Interviewer: How does a nanobody grip a mostly helical patch where greasy and aromatic side chains lie among both positive and negative charges? That is the problem with this bacterial toxin.

The target is: MSDYRLIISPAARNDLKDIYQFGLRNWGASQSLRYLENLKERFWALTEQPLIGIERFELLPGMRSLPVESHIVFYQVRSKQIEIIRVLHGRQDPNRHIIK

The starting nanobody is: QVQLQESGGGLVQAGGSLRLSCTYSGQKLKTYENGWFRQAPGKERETVATIYHSGKILQYADAVKGRFTISRDNAKDTVYLEMNSLKPEDTAVYYCASTSVVDWIFGEDNWGQGTQVTVSS

Modelled complex:
């Protein structure tokens, strides 16, 4: 078991709510739930392998990204903590959505 | 609405063992994440162990690693906490909690009423 704690930022939580609501409108509840469960499972996997994502230090110090399905998970690795900063669709510009 | 009921608490001497059970009703357990939490008098509630709906163990608190084991039995709609090598500092009210993925996103957890565990020196 990893000693890393998992933190979901308020912005990332809102991103997840938006993804769920979008999925409800376009794919139905069952597929939306499976998609969110997959995202959540990947967040927990990051606590096991914090450095698996691509370094994105140009966005913020310690920032990494990991593609998951149609989205990219942006997270920071700190001492014993993984913080999910944003979950952006692959077509979104991270420079416009990540607060420096 | 899902209901959670803890059982198996009690008084035990240091070095002893207890098995806590959290029985689920209202909906089936298999799609829920579960956790055991504890609160000692005058302290904040802390995570003891969490388990994913697949059976994958997500975390243990450092203080209980190697001594406690979380498990689930979906056929009985029950989550267990096996507690071995108990210490007086393990004395607390133990709560189980469950979350679906939707509950997780909206910050809505389901909690039991708690069961007292007291470890005498």
């Amino acid at each position: 078991m990893s000693d890393y704690r998992l933190i979901i930022s308020p912005a990332a939580r809102n991103d997840l709510k938006d993804i769920y609501q979008f999925g409800l409108r376009n794919w139905g509840a069952s597929q939306s739930l499976r998609y969110l469960e997959n995202l959540k499972e990947r967040f927990w996997a990051l606590t096991e392998q914090p450095l698996i994502g691509i370094e994105r230090f140009e966005l913020l110090p310690g920032m990494r990204s990991l593609p998951v399905e149609s989205h990219i998970v942006f997270y920071q690795v700190r001492s014993k903590q993984i913080e999910i900063i944003r979950v952006l669709h692959g077509r979104q510009d991270p420079n416009r959505h990540i607060i420096k | 609405q899902v209901q959670l009921q803890e059982s198996g608490g009690g008084l035990v001497q240091a070095g002893g063992s207890l098995r806590l059970s959290c029985t689920y009703s209202g909906q089936k357990l298999k799609t829920y994440e579960n956790g055991w939490f504890r609160q000692a008098p005058g302290k904040e509630r802390e995570t003891v162990a969490t388990i994913y709906h697949s059976g994958k163990i997500l975390q243990y608190a450092d203080a209980v690693k190697g001594r406690f084991t979380i498990s689930r039995d979906n056929a009985k709609d029950t989550v267990y906490l096996e507690m071995n090598s108990l210490k007086p500092e393990d004395t607390a009210v133990y709560y189980c909690a469950s979350t679906s993925v939707v509950d997780w996103i909206f910050g809505e957890d389901n909690w039991g009423q708690g069961t007292q565990v007291t470890v005498s020196s």

Designer: It has to cover nonpolar surface without burying charges that lack a partner. Every structure here, like every gain, loss or tie, is a computational estimate rather than a measurement. Numbering runs sequentially along each chain, not by an antibody scheme, and each variant is compared with the baseline, the best design so far.

Interviewer: What happens with Leu58 to Tyr and Gln59 to Met, in the binder's CDR2 loop?

Designer: The starting design has no reliable placement on the toxin, so its contacts are unknown. The variant comes out about level in the prediction and is equally hard to place. The baseline stays.

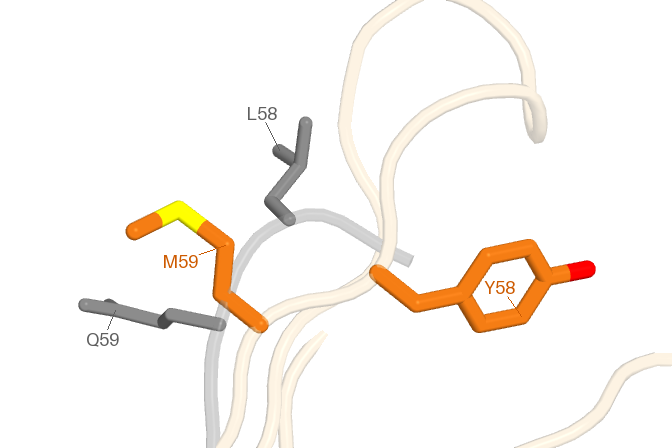
Leu58 to Tyr and Gln59 to Met, with the old binder laid onto the new pose, old side chains gray, new ones orange, and no target residue (blue in close-ups) near enough to draw. Only one of the repeated predictions is pictured each time, with dashes for its possible hydrogen bonds; the text goes by what most predictions agree on, which may be fewer bonds.

Interviewer: And Ile105 to Gln with Phe106 to Gln, in CDR3?

Designer: That pair underperforms in silico. Losing hydrophobic surface may matter, but neither design offers trustworthy contacts to explain it.

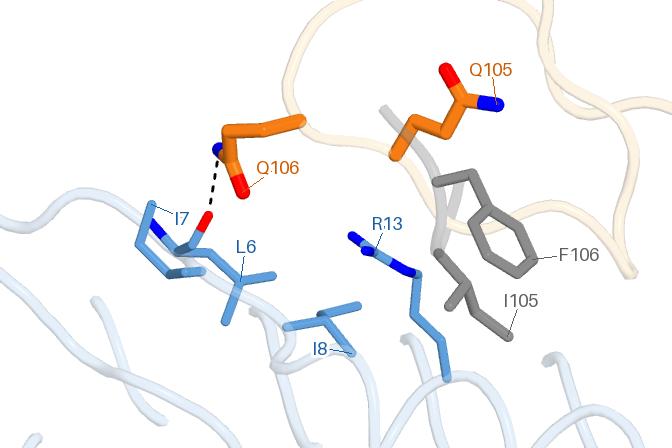
Ile105 to Gln and Phe106 to Gln near target Leu6, Ile7, Ile8 and Arg13, with the old binder laid onto the new pose.

Interviewer: What about Glu33 to Ser, in CDR1?

Designer: The modelled interaction gets weaker. Perhaps the negative charge is useful, though the placement remains too uncertain to identify a partner.

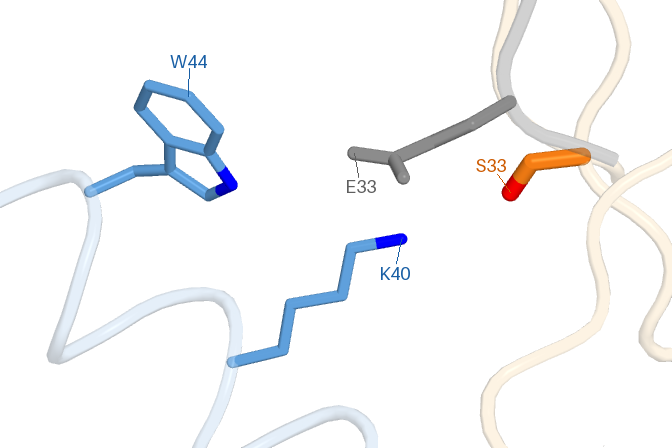
Glu33 to Ser, with target Lys40 and Trp44.

Interviewer: How do Val101 to Lys and Trp104 to Tyr fare in CDR3?

Designer: They come out behind in the prediction, with the docking still unresolved. Either the added charge or the smaller ring could be responsible.

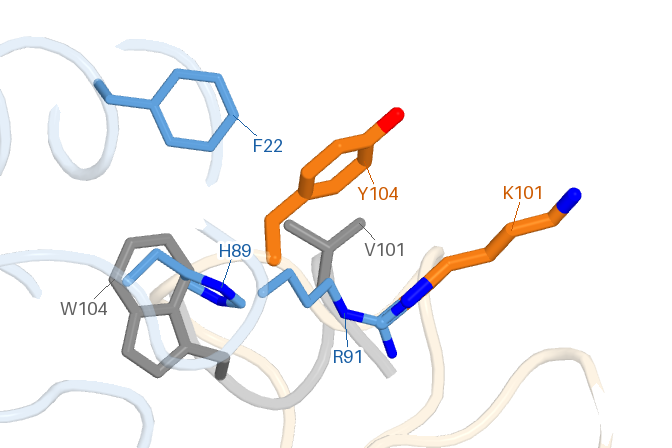
Val101 to Lys and Trp104 to Tyr near target Phe22, His89 and Arg91, with the old binder laid onto the new pose.

Interviewer: What about Glu33 to Asp, with Val102 to Leu in CDR3?

Designer: The modelled interface improves, making this the baseline, and the binder now has a definite placement. Asp33 forms a salt bridge with target Lys40, while Leu102 rests against target Tyr20 and Leu33. A shorter acid may position its charge better, and leucine may reach more nonpolar surface, but their contributions cannot be separated.

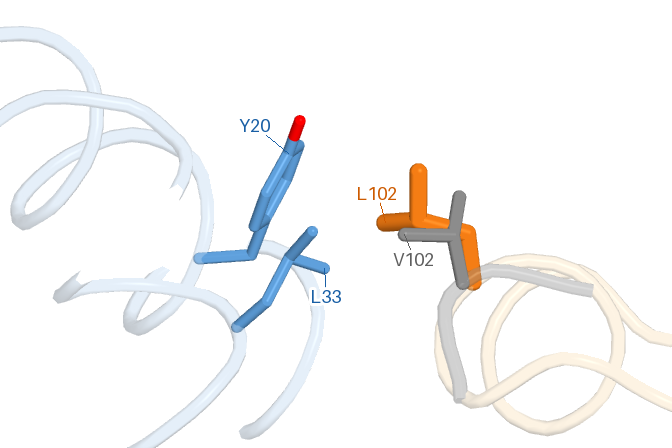
Val102 to Leu, with target Tyr20 and Leu33.

Interviewer: From there, what do Asp33 to Tyr and Leu58 to Gln do?

Designer: Asp33 holds that salt bridge, and Leu58 lies against target Trp44. The modelled interface deteriorates sharply, and the placement becomes uncertain. Giving up both a charge pair and a hydrophobic contact is the likely cost.

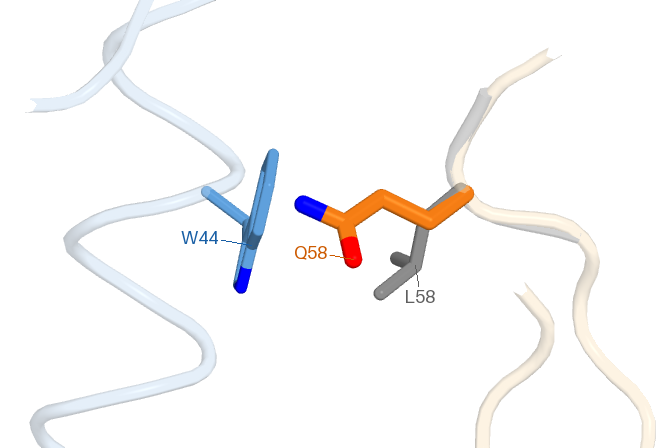
Leu58 to Gln beside target Trp44, with the variant laid onto the earlier design's pose.

Interviewer: And Leu58 to Phe with Val101 to Leu?

Designer: Leu58 meets target Trp44, and Val101 sits against Leu36 and Glu37 on a target helix. The pair is predicted to destabilize the complex, and no dependable arrangement emerges. Both replacements are hydrophobic but larger, so crowding is plausible.

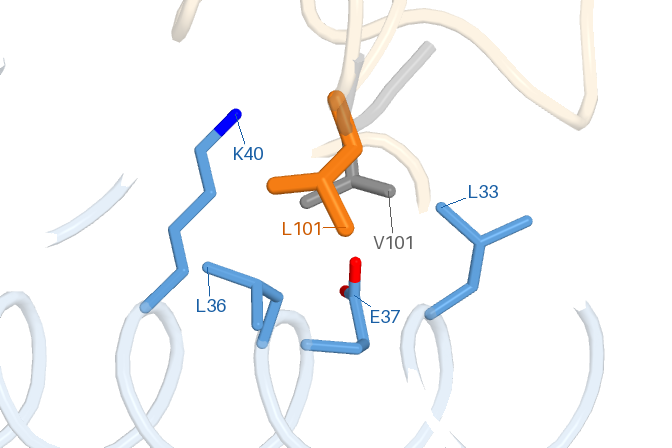
Val101 to Leu, with target Leu33, Leu36, Glu37 and Lys40.

Interviewer: What does Lys56 to Asn do in CDR2?

Designer: Lys56 only grazes target Glu48. The variant underperforms in silico and cannot be placed reliably. So faint a contact explains little, although lysine may offer longer-range attraction to the target's acids.

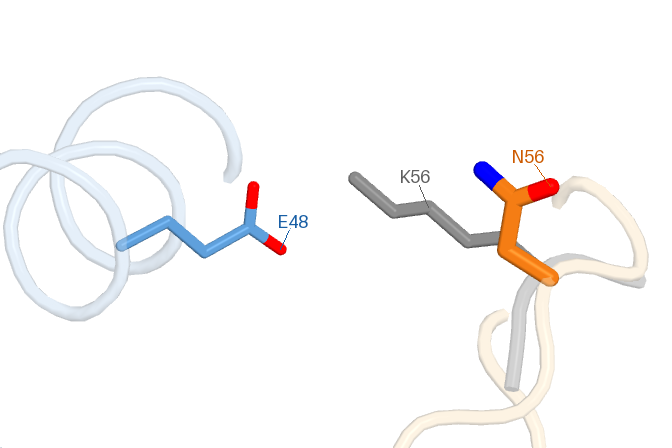
Lys56 to Asn, with target Glu48.

Interviewer: And Tyr52 to Arg, in the same loop?

Designer: Tyr52 leans on target Lys40 and Glu41. This change is predicted to stabilize the complex and is carried forward. Arg52 forms salt bridges with target Glu37 and Glu41, a helical turn apart, which probably outweigh repulsion from nearby Lys40. Elsewhere, binder Ile105 gains contact with target Tyr20 and loses a backbone hydrogen bond to Arg13.

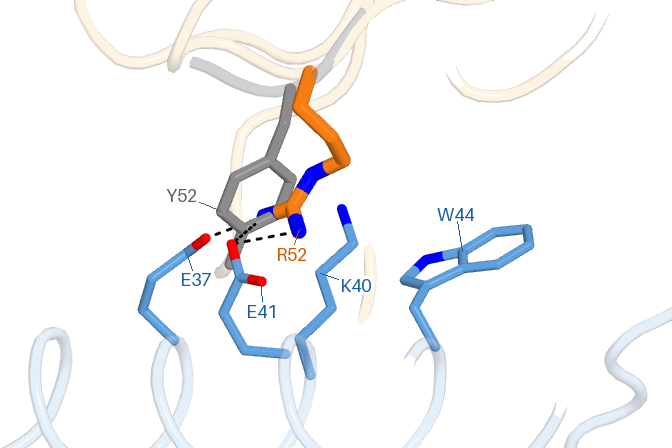
Tyr52 to Arg, with target Glu37, Lys40, Glu41 and Trp44.

Interviewer: What comes of Arg52 to His with Leu102 to Phe?

Designer: Arg52 pairs with those glutamates, and Leu102 touches target Tyr20 and Leu33. The modelled interaction gets much weaker, leaving no clear docking. Histidine is shorter and mostly neutral, so it probably cannot replace the bridges, and phenylalanine may fit poorly where leucine sits.

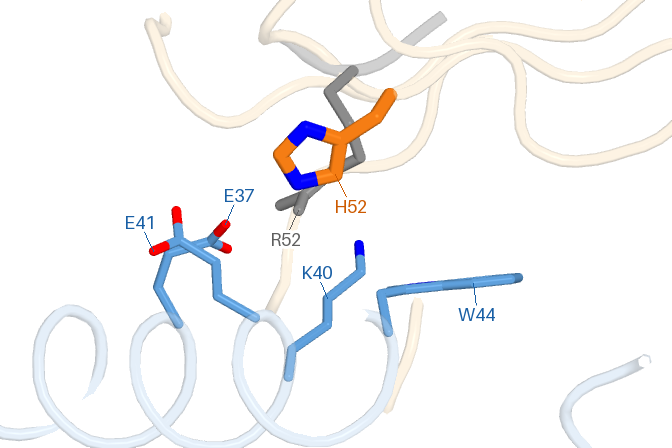
Arg52 to His, with target Glu37, Lys40, Glu41 and Trp44.

Interviewer: How about Thr99 to Gln and Gly107 to Gln, in CDR3?

Designer: Thr99 just brushes target Lys40, as Gly107 does target Arg13. The variant comes out ahead in the prediction and becomes the baseline. Gln99 hydrogen-bonds to Lys40 and Gln107 lies along Arg13, although binder Ile105 loses its contact with target Tyr20. The longer polar side chains seem to span gaps that the small ones leave open.

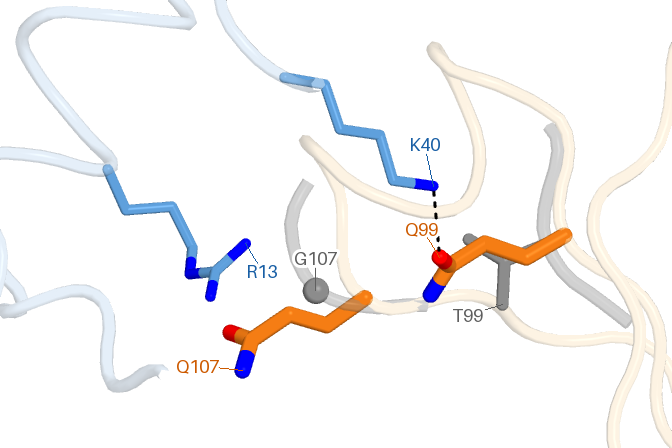
Thr99 to Gln and Gly107 to Gln, with target Arg13 and Lys40.

Interviewer: What about Ser54 to Val and Gly55 to Ser in CDR2, together with Ile105 to Leu and Asp109 to Leu in CDR3?

Designer: Of these, only Ile105 has steady contacts, with target Leu16, Lys17 and Leu36. The combination outperforms the baseline in silico, and all four changes stay. Leu105 keeps those partners and adds target Tyr20. Val54 meets target Glu37 and Glu41, Ser55 skims Glu41 and Trp44, and Leu109 has no lasting partner.

Their neighbours shift too. Binder Ile57 gains target Trp44 and Glu48, while His53 stops packing against Glu37. Binder Arg52 settles onto Trp44, away from Lys40, and gives up its Glu37 bridge. Broader packing may explain the gain, but no single change can claim it.

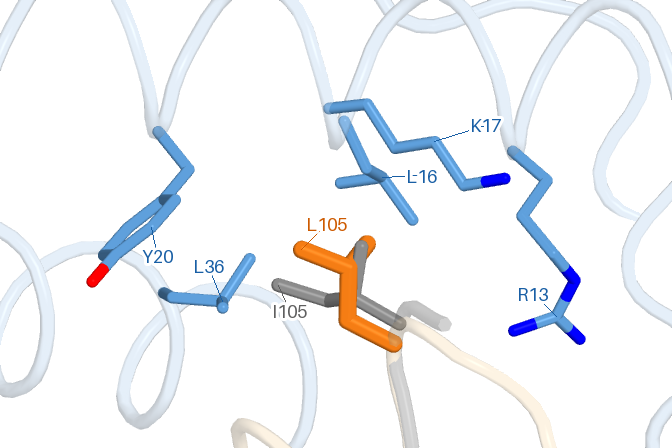
Ile105 to Leu, with target Arg13, Leu16, Lys17, Tyr20 and Leu36.

Interviewer: And Val54 to Ile, with Asp103 to Gln in CDR3?

Designer: Val54 contacts target Glu37 and Glu41, while Asp103 has no consistent partner. The modelled interaction gets stronger, and both changes are kept. Ile54 touches the same glutamates and Gln103 remains unengaged, so the contacts leave the gain unexplained. Extra bulk at 54 or less negative charge might help.

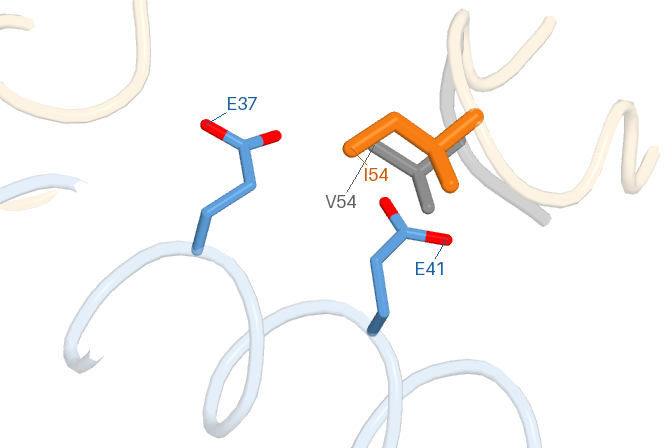
Val54 to Ile, with target Glu37 and Glu41.

Interviewer: What happens with Arg52 to Phe and Leu105 to Met?

Designer: Arg52 rests on target Trp44, and Leu105 nestles among target Leu16, Lys17, Tyr20 and Leu36. This variant comes out far behind in the prediction. Phe52 touches Glu41 and Trp44, and Met105 keeps leucine's partners while adding a backbone hydrogen bond to target Arg13. However, hydrogen bonds from binder His53 to target Glu37 and from binder Gln59 to the backbone of target Tyr4 disappear. That disturbance of CDR2 may outweigh the gains, which include less repulsion between binder Asp33 and target Glu37.

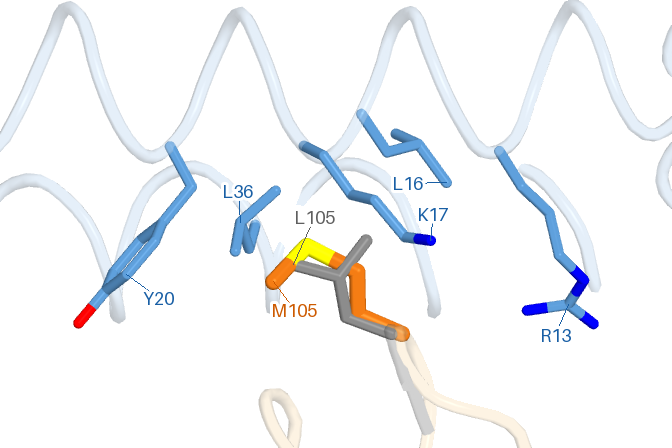
Leu105 to Met, with target Arg13, Leu16, Lys17, Tyr20 and Leu36.

Interviewer: And Arg52 to Tyr with Phe106 to Trp?

Designer: Arg52 sits against target Trp44, and Phe106 against target Lys17. The pair is predicted to destabilize the complex greatly. Both new rings keep those partners, and binder Asp33 no longer lies close to target Glu37, so the contacts don't explain the drop. Losing a positive charge near the target's acids would fit every variant at 52, but Trp106 could contribute.

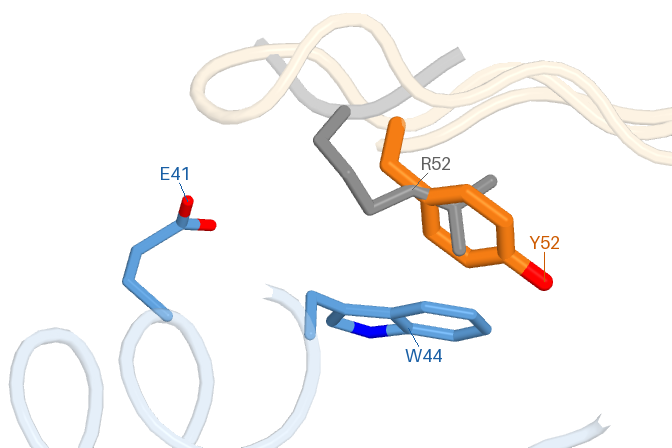
Arg52 to Tyr, with target Glu41 and Trp44.

Interviewer: How do Trp104 to Lys and Leu105 to Glu fare?

Designer: Trp104 lies against target Ile8, Leu16, Leu36, Lys40 and Phe43, with a backbone hydrogen bond to Arg13. Leu105 covers target Leu16, Lys17, Tyr20 and Leu36. The modelled interface deteriorates severely, and no credible placement remains. Charged groups probably lose too much hydration on this largely nonpolar patch.

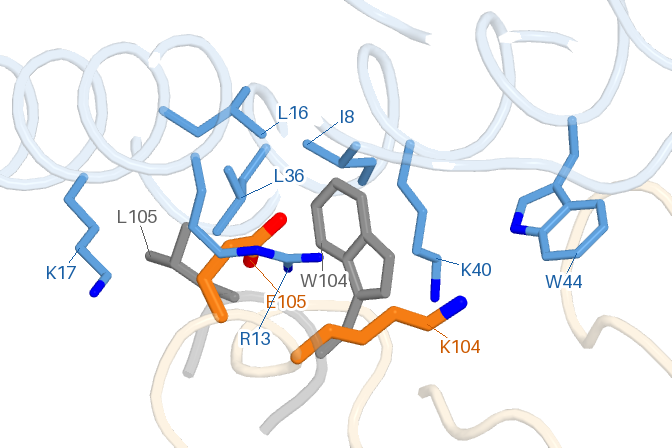
Trp104 to Lys and Leu105 to Glu near target Ile8, Arg13, Leu16, Lys17, Leu36 and Lys40, with the variant laid onto the earlier design's pose.

Interviewer: What does Phe106 to Tyr do?

Designer: Phe106 leans on target Lys17. The modelled interaction is essentially unchanged, so the baseline stays. Tyr106 keeps that contact and adds a hydrogen bond to target Gln21, which may merely replace bonds to water.

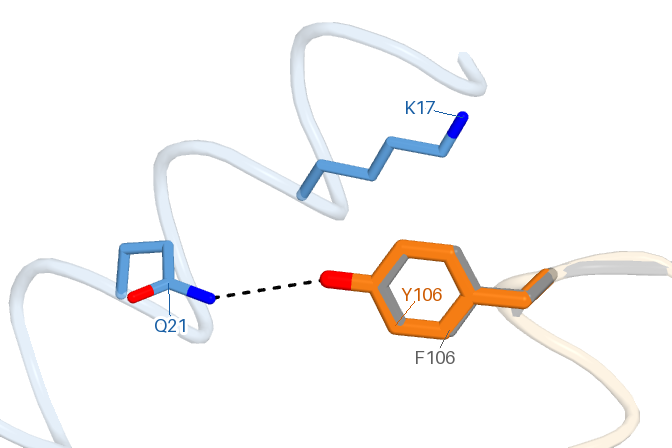
Phe106 to Tyr, with target Lys17 and Gln21.

Interviewer: Which design is best overall?

Designer: The one completed by Val54 to Ile and Asp103 to Gln. Relative to the start, it carries Asp33, Arg52, Ile54, Ser55, Gln99, Leu102, Gln103, Leu105, Gln107 and Leu109. It comes out far ahead of the start in the prediction, with a confidently modelled interface.

Its sequence is: QVQLQESGGGLVQAGGSLRLSCTYSGQKLKTYDNGWFRQAPGKERETVATIRHISKILQYADAVKGRFTISRDNAKDTVYLEMNSLKPEDTAVYYCASQSVLQWLFQELNWGQGTQVTVSS

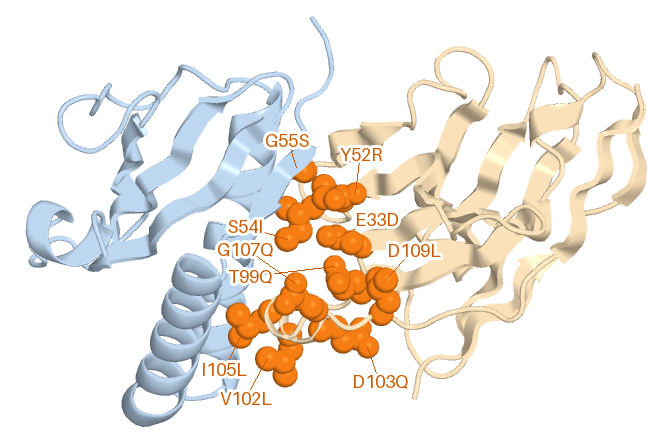
The final complex, with the target pale blue, the binder pale orange, and side chains that differ from the start as orange spheres.

Interviewer: So what does this target want from a binder?

Designer: The predictions favor a hydrophobic CDR3 against the helices. Binder Trp104 covers the patch around target Ile8, Leu16, Leu36 and Phe43, while aliphatic Val101, Leu102 and Leu105 extend coverage toward target Tyr20 and Leu33. Alongside them, Phe or Tyr at 106 suits target Lys17, and Gln107 meets target Arg13.

They also favor matched charges: a short acid at binder position 33 for target Lys40, and arginine at 52 near the acidic stretch, although it ends up packed on target Trp44. Binder His53, Ile54 and Ser55 engage target Glu37 and Glu41 through hydrogen bonds and packing, and Ile57 and Gln59 cover Trp44. Gln59 also bonds to the backbone of target Tyr4, and framework Lys65 pairs with target Asp3.

The predictions disfavor charged or polar replacements in the hydrophobic CDR3 stretch, rings at 52, extra bulk at 58 and 101 together, and loss of Lys56 or the acid at 33. Most of that evidence comes from combined changes, so it supports the overall pattern more firmly than any one substitution.